Engineer: The target is parvalbumin, with this sequence: MSLASILPAEAIGNAIRECQAPESFCHKKFFQLCGLTSKSPQDVKVIFSILDNDGSGFIEEEELKFFLQRFSPNARILTENETKKFLLAADEDNDGKIGAEGFSTNILLLEINFL

The starting minibinder is: SIPMIFYIILKFILRLARREGWSPREIYRALEILLEIMEYVLENASEEEMSPEEREELRDLIRILRRILRRVRRAMQ

Backbone model:
């Protein structure tokens, strides 16, 4: 299963284009632009498994900086600040990594702006 | 499937809350009711009504909803 089978390539392209500049990445905007907020829970789990390339069940900070490259191989590496902000938002257990449940929770929380 | 129905309801509630400007307290009450229903179904559905795979999907969704409720409760304070 590839990301292209779940997310439209055009949406991915638009999302990448909007965050090409360093410090322009916002995970909320990226998830919305690539269509992740409209996906089934199974699709979200598949996307997480693709991002979790080593199959550990978690995405660690060191892996997270390559986030955009999972969607587009030529994409930039996230800055340290962008990586830490993303991790802080999605690390529900405060253990320095993003689990599948924290990932899914973060996506659902985008539906309500004040969280 | 039963877990998908609950997921659709959850997303519907969250989207409605955003559109209508619900307070964190209103969101909490709606989601708490949903959680109670989901827990009841998990405990009481027969294997014919919900397969083992669907049952595990529902457990996953319940854990996610509990995390959402925790975040909403913090926003109430």
């Amino acid at each position: 299963m590839s990301l292209a089978s779940i997310l439209p390539a055009e949406a991915i392209g638009n999302a990448i284009r909007e965050c090409q500049a360093p410090e322009s990445f916002c995970h909320k905007k990226f998830f919305q632009l690539c269509g992740l907020t409209s996906k089934s829970p199974q699709d979200v789990k598949v996307i997480f498994s693709i991002l979790d390339n080593d199959g550990s069940g978690f995405i660690e900070e060191e892996e997270l900086k390559f986030f955009l490259q999972r969607f587009s191989p030529n994409a930039r590496i996230l800055t340290e600040n962008e990586t830490k902000k993303f991790l802080l938002a999605a690390d529900e257990d405060n253990d320095g990594k993003i689990g599948a449940e924290g990932f899914s929770t973060n996506i659902l929380l985008l539906e309500i702006n004040f969280l | 499937s039963i877990p998908m129905i609950f997921y659709i309801i959850l997303k519907f509630i969250l989207r409605l809350a955003r559109r209508e400007g619900w307070s964190p307290r209103e969101i909490y009450r709606a989601l708490e009711i949903l959680l109670e229903i989901m827990e009841y179904v998990l405990e009481n559905a027969s294997e014919e009504e919900m397969s083992p795979e669907e049952r595990e999907e529902l457990r996953d969704l319940i854990r996610i909803l509990r995390r959402i409720l925790r975040r909403v409760r913090r926003a109430m304070q």

Analyst: Every structure and outcome here is predicted, with no binding measurements behind it.

Engineer: The first variant is R67P. In the binder's helix 3, R67 forms salt bridges with target D93 and E101 and rests against E101 and T105. What happens?

Analyst: It underperforms the starting design in silico, so the start remains the baseline. No reliable binding arrangement emerges. Proline cannot make the salt bridges, and it probably also distorts the helix.

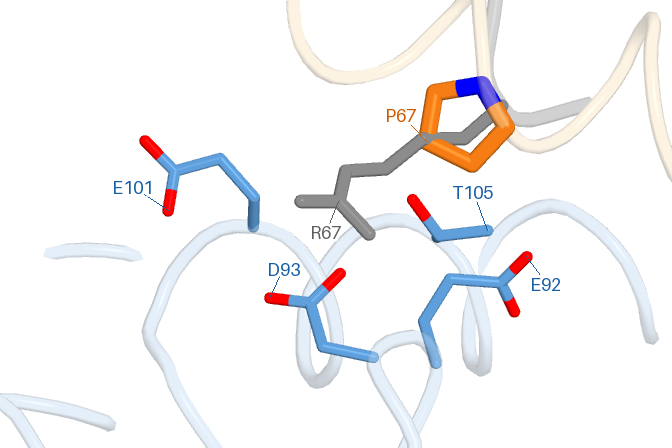
R67P, with the old side chain in gray, the new one in orange, and target E92, D93, E101 and T105 in blue. Throughout, dashed lines are the polar contacts of just the one model drawn; the text counts only contacts that most of the models share.

Engineer: What about D60S? Also in helix 3, D60 pairs with target K45 but lies near the similarly charged E101.

Analyst: That gives a large predicted gain and becomes the baseline. S60 hydrogen-bonds to target E101, and exchanging repulsion for this bond likely outweighs losing the salt bridge. Elsewhere, binder Y7 loses its hydrogen bond to the target's K39 backbone, and binder R18 its bond to N113.

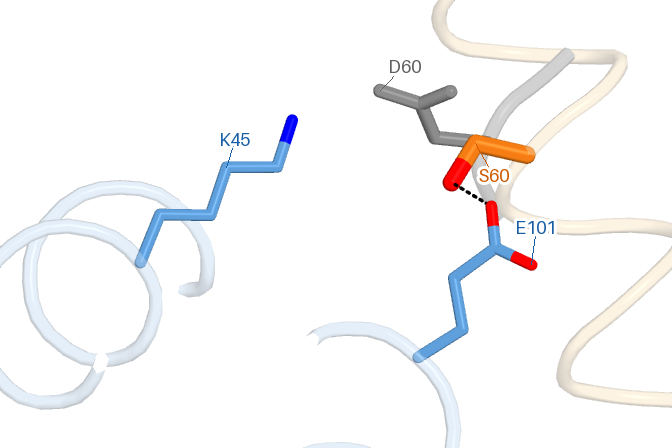
D60S beside target K45 and E101.

Engineer: In helix 1, K11 hydrogen-bonds to the backbone of target T37 and leans on L108. How does K11L fare?

Analyst: It is predicted to destabilize the complex, so K11 stays. Leucine still touches target L108, but its side chain cannot donate a hydrogen bond, which probably explains the loss. Binder R71 also stops packing against target E92.

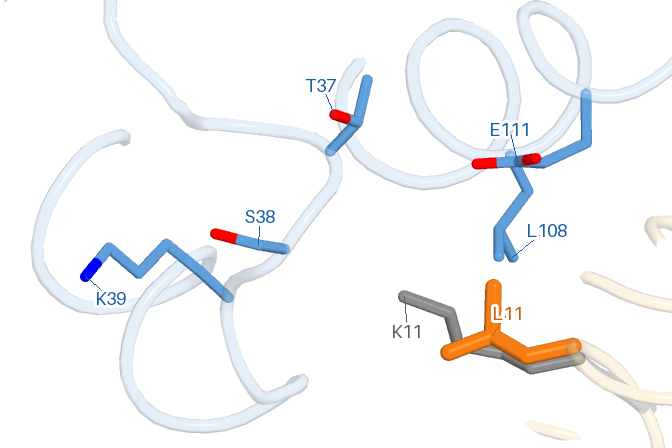
K11L with target T37, S38, K39, L108 and E111.

Engineer: Next is Y7M+R71K. Y7 in helix 1 lies against target P41 and L108, while R71 in helix 3 contacts target L109 and forms a salt bridge with E92.

Analyst: The pair brings a large predicted loss and is dropped. The binder cannot be placed with confidence. The aromatic ring, the arginine's reach or both may matter, but this variant cannot separate them.

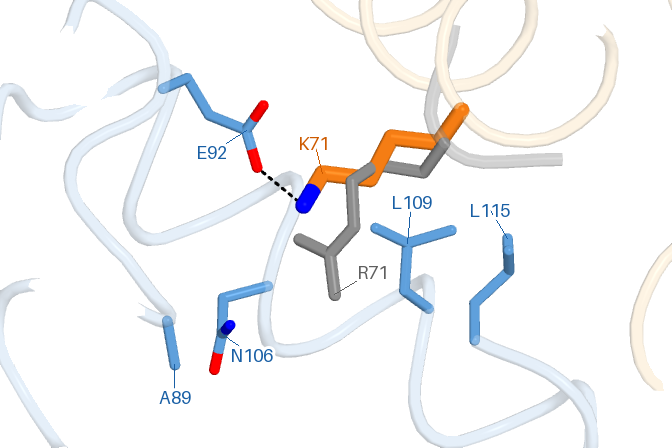
The R71K replacement with target A89, E92, N106, L109 and L115.

Engineer: And I68D? In helix 3, I68 sits against target L108 and L109.

Analyst: It underperforms by a wide margin in silico, and I68 is kept. There is no dependable model of the new contacts, but pressing a charged carboxylate against leucines is likely to be costly, since it sheds water without gaining a polar partner.

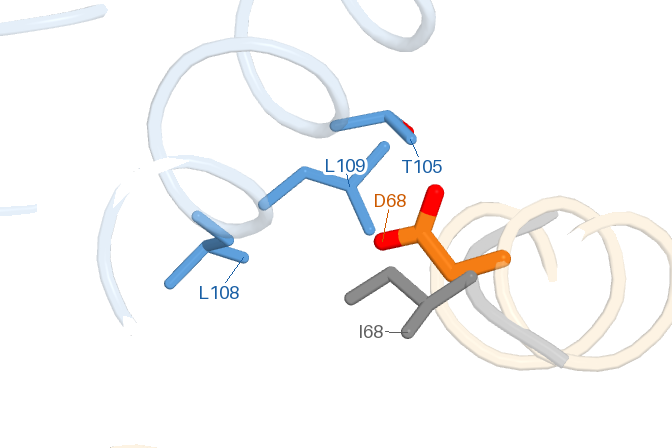
I68D laid onto the earlier design's pose, with target T105, L108 and L109.

Engineer: In the baseline, R18 of helix 1 touches target E111 and hydrogen-bonds to its backbone. What does R18H do?

Analyst: The prediction is essentially unchanged, and the baseline stands. Histidine only grazes target E111, I112 and N113, which suggests that the arginine's hydrogen bond contributes little.

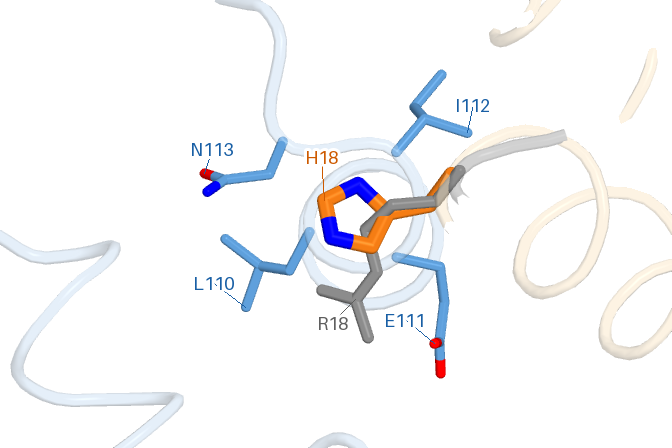
R18H near target L110, E111, I112 and N113.

Engineer: V72 in helix 3 just brushes target I112. How about V72Y?

Analyst: It is predicted to destabilize the complex greatly, so valine remains. Tyrosine contacts target I112 and F114, and binder R18 and R71 gain contacts with I112 and F114 respectively, while binder I27 loses F114. The bulky ring may disturb the fit here, despite the added contacts.

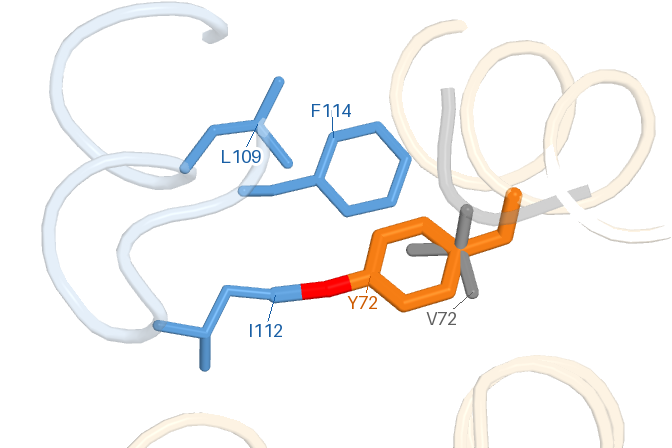
V72Y with target L109, I112 and F114.

Engineer: S46T changes a binder loop residue that has no consistent contact with the target. What is the result?

Analyst: It is neutral in silico and is not carried forward. Threonine makes no lasting contact either, so the interface probably feels little of this conservative replacement.

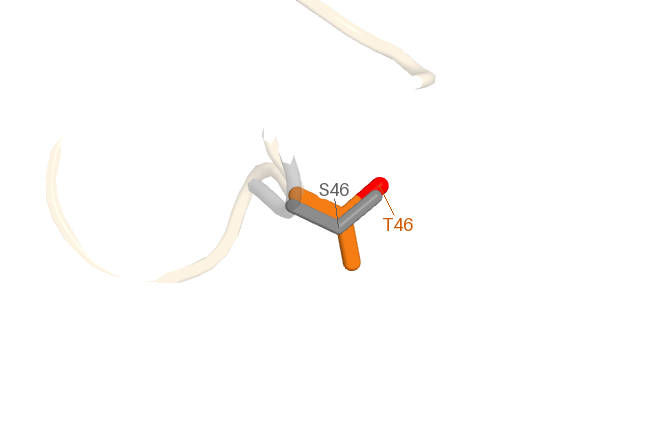
S46T, with no target residue close enough to be drawn.

Engineer: Binder S60 hydrogen-bonds to target E101. What happens with S60N?

Analyst: The predicted loss is large, and serine stays. Asparagine hardly meets E101, and binder R71 loses its packing against target E92. Being uncharged and polar is apparently not enough at position 60; serine's short hydroxyl side chain seems to have the geometry for the bond.

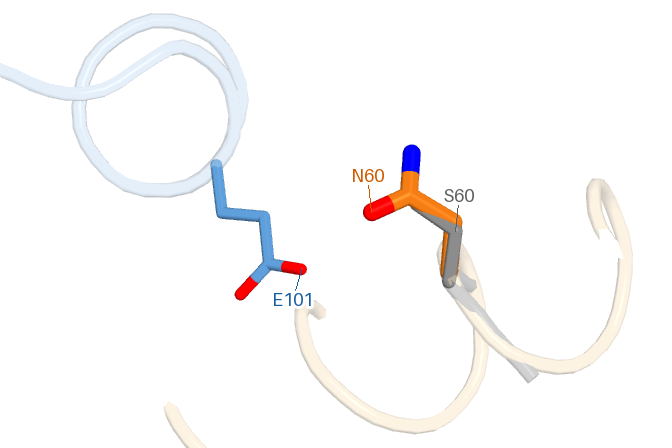
S60N beside target E101.

Engineer: And S60F, replacing that same partner of target E101?

Analyst: This variant underperforms in silico, leaving the baseline as it is. The ring lies against target K45, A100, E101 and S104. Binder Y7 regains its bond to the target's K39 backbone and binder E57 meets Q42, but binder M4 and I64 lose target P41 and E101 respectively. The new packing probably makes up only in part for the missing serine bond and those contacts.

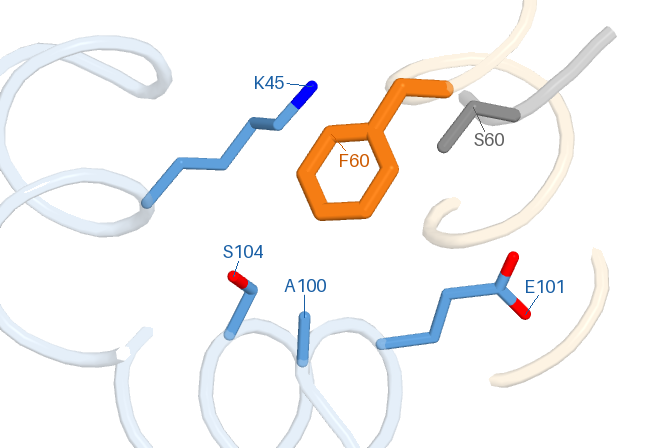
S60F with target K45, A100, E101 and S104.

Engineer: Next is R18G+R67M. Binder R18 touches target E111 and bonds to its backbone. Binder R67 now rests on target E92 and T105 and forms a salt bridge with D93.

Analyst: Together they are predicted to stabilize the complex, and both enter the baseline. G18 scarcely reaches target E111 and I112, while M67 lies along target E92, E101 and T105. Binder R71 loses its packing against E92. Flexible methionine may suit the nonpolar parts of those side chains, but neither replacement can be credited alone.

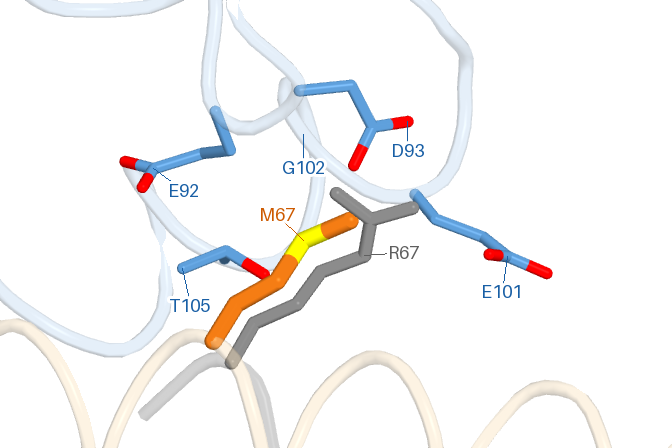
The R67M replacement with target E92, D93, E101, G102 and T105.

Engineer: With binder M67 against target E92, E101 and T105, what does M67H change?

Analyst: It performs about equally in silico, so methionine is retained. Histidine keeps E92 and T105 but not E101. The position seems to tolerate different side chains that cover this patch, without needing a salt bridge.

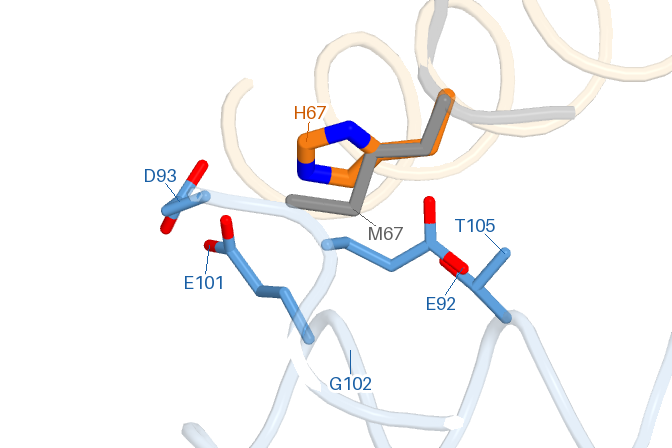
M67H with target E92, D93, E101, G102 and T105.

Engineer: I5 in helix 1 has no persistent target contact. How does I5A do?

Analyst: There is no appreciable predicted change, and I5 stays. Alanine does not engage the target either, so side-chain size here probably matters little to the interface.

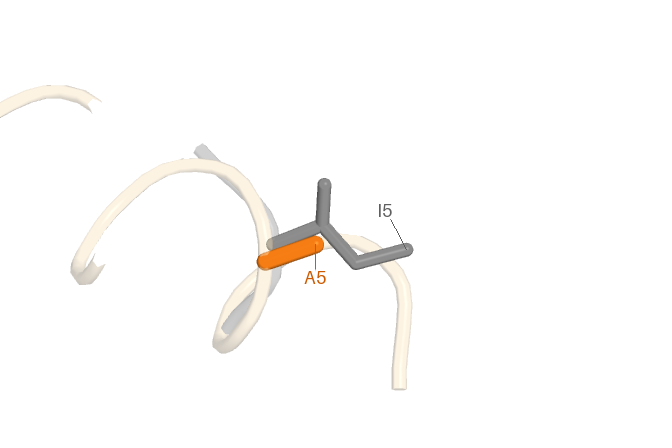
I5A, with no target residue near enough to be shown.

Engineer: What about I64S? In helix 3, I64 is in contact with target E101 and T105.

Analyst: A large predicted loss follows, and isoleucine is kept. Serine hydrogen-bonds to target T105, and binder I68 also gains contact with T105. Neither seems to compensate for removing the isoleucine's hydrophobic bulk.

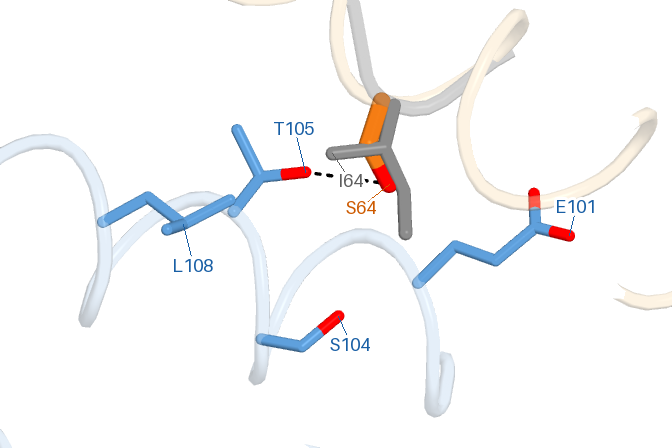
I64S with target E101, S104, T105 and L108.

Engineer: I8 in helix 1 makes no regular contact with the target. What does I8Y give?

Analyst: It outperforms the baseline in silico and is carried forward. Tyrosine reaches target P41. Aromatic rings often stack well against proline, so it plausibly extends the patch formed by binder M4 and Y7.

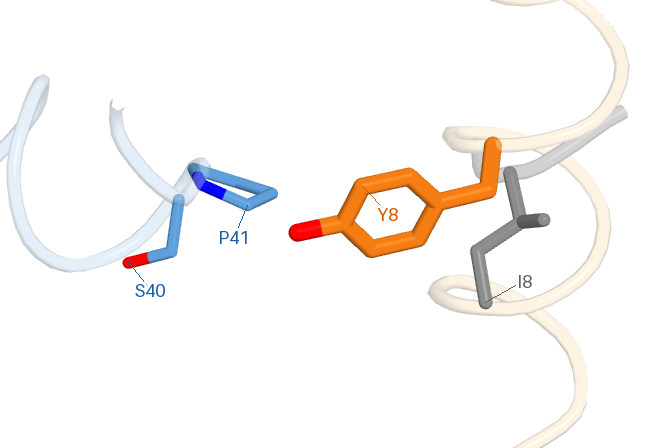
I8Y beside target S40 and P41.

Engineer: How does K11L fare on this baseline? Binder K11 still bonds to the backbone of target T37 and touches L108.

Analyst: Again it brings a predicted loss, and lysine stays. This time leucine contacts target E111 instead of L108, and binder R15 takes over the bond to the T37 backbone. That substitute appears insufficient, suggesting that lysine's combination of hydrogen bonding and packing is what helps.

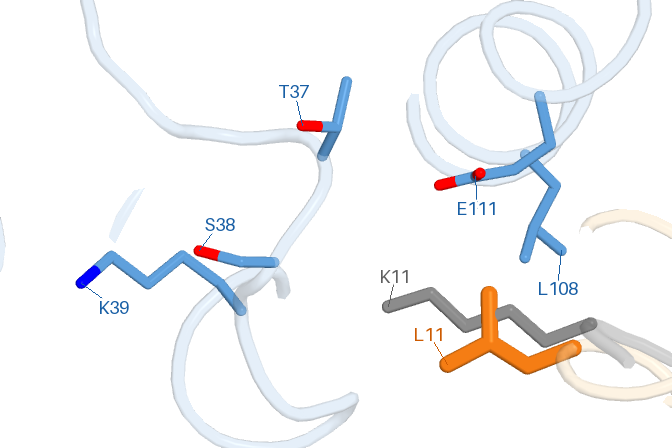
K11L among target T37, S38, K39, L108 and E111.

Engineer: Which design is best overall?

Analyst: The one carrying I8Y+R18G+D60S+R67M. It shows a large predicted gain over the start, and its interface is modelled with confidence. Its sequence is: SIPMIFYYILKFILRLAGREGWSPREIYRALEILLEIMEYVLENASEEEMSPEEREELRSLIRILRMILRRVRRAMQ

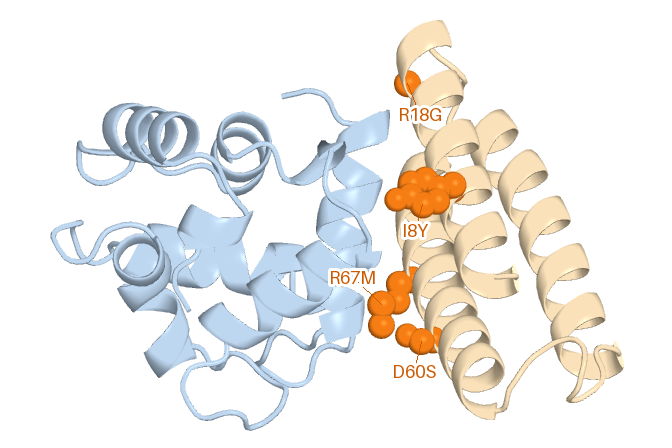
The final complex, with the target in pale blue, the binder in pale orange and the side chains that differ from the start as orange spheres.

Engineer: What does this target want from a binder?

Analyst: The predictions favor a hydrophobic center supplied by helices 1 and 3. Binder I64 covers target T105, and binder I68 covers L108 and L109. Binder L14, and I27 from helix 2, extend this surface to target I112, though no variant tests them. Around target P41, an aromatic residue at binder position 8 is favored alongside M4 and Y7.

At the edges, they favor well-placed hydrogen-bond donors: a small serine at binder position 60 for target E101, and lysine at 11 for the target's T37 backbone. Binder R15, R63 and R71 form modelled salt bridges with target E111, E101 and E92 respectively, although their individual worth is unknown. Binder position 67 accepts methionine or histidine, and positions 5, 18 and 46 appear tolerant of the replacements tried.

On the binder, the predictions disfavor proline at 67, a small polar residue at 64, a negative charge at 68, leucine at 11, a bulky ring at 72, and Y7M+R71K together. At 60, aspartate, asparagine and phenylalanine all fall short of serine. Extra contacts alone do not ensure a predicted gain, particularly when they displace existing ones.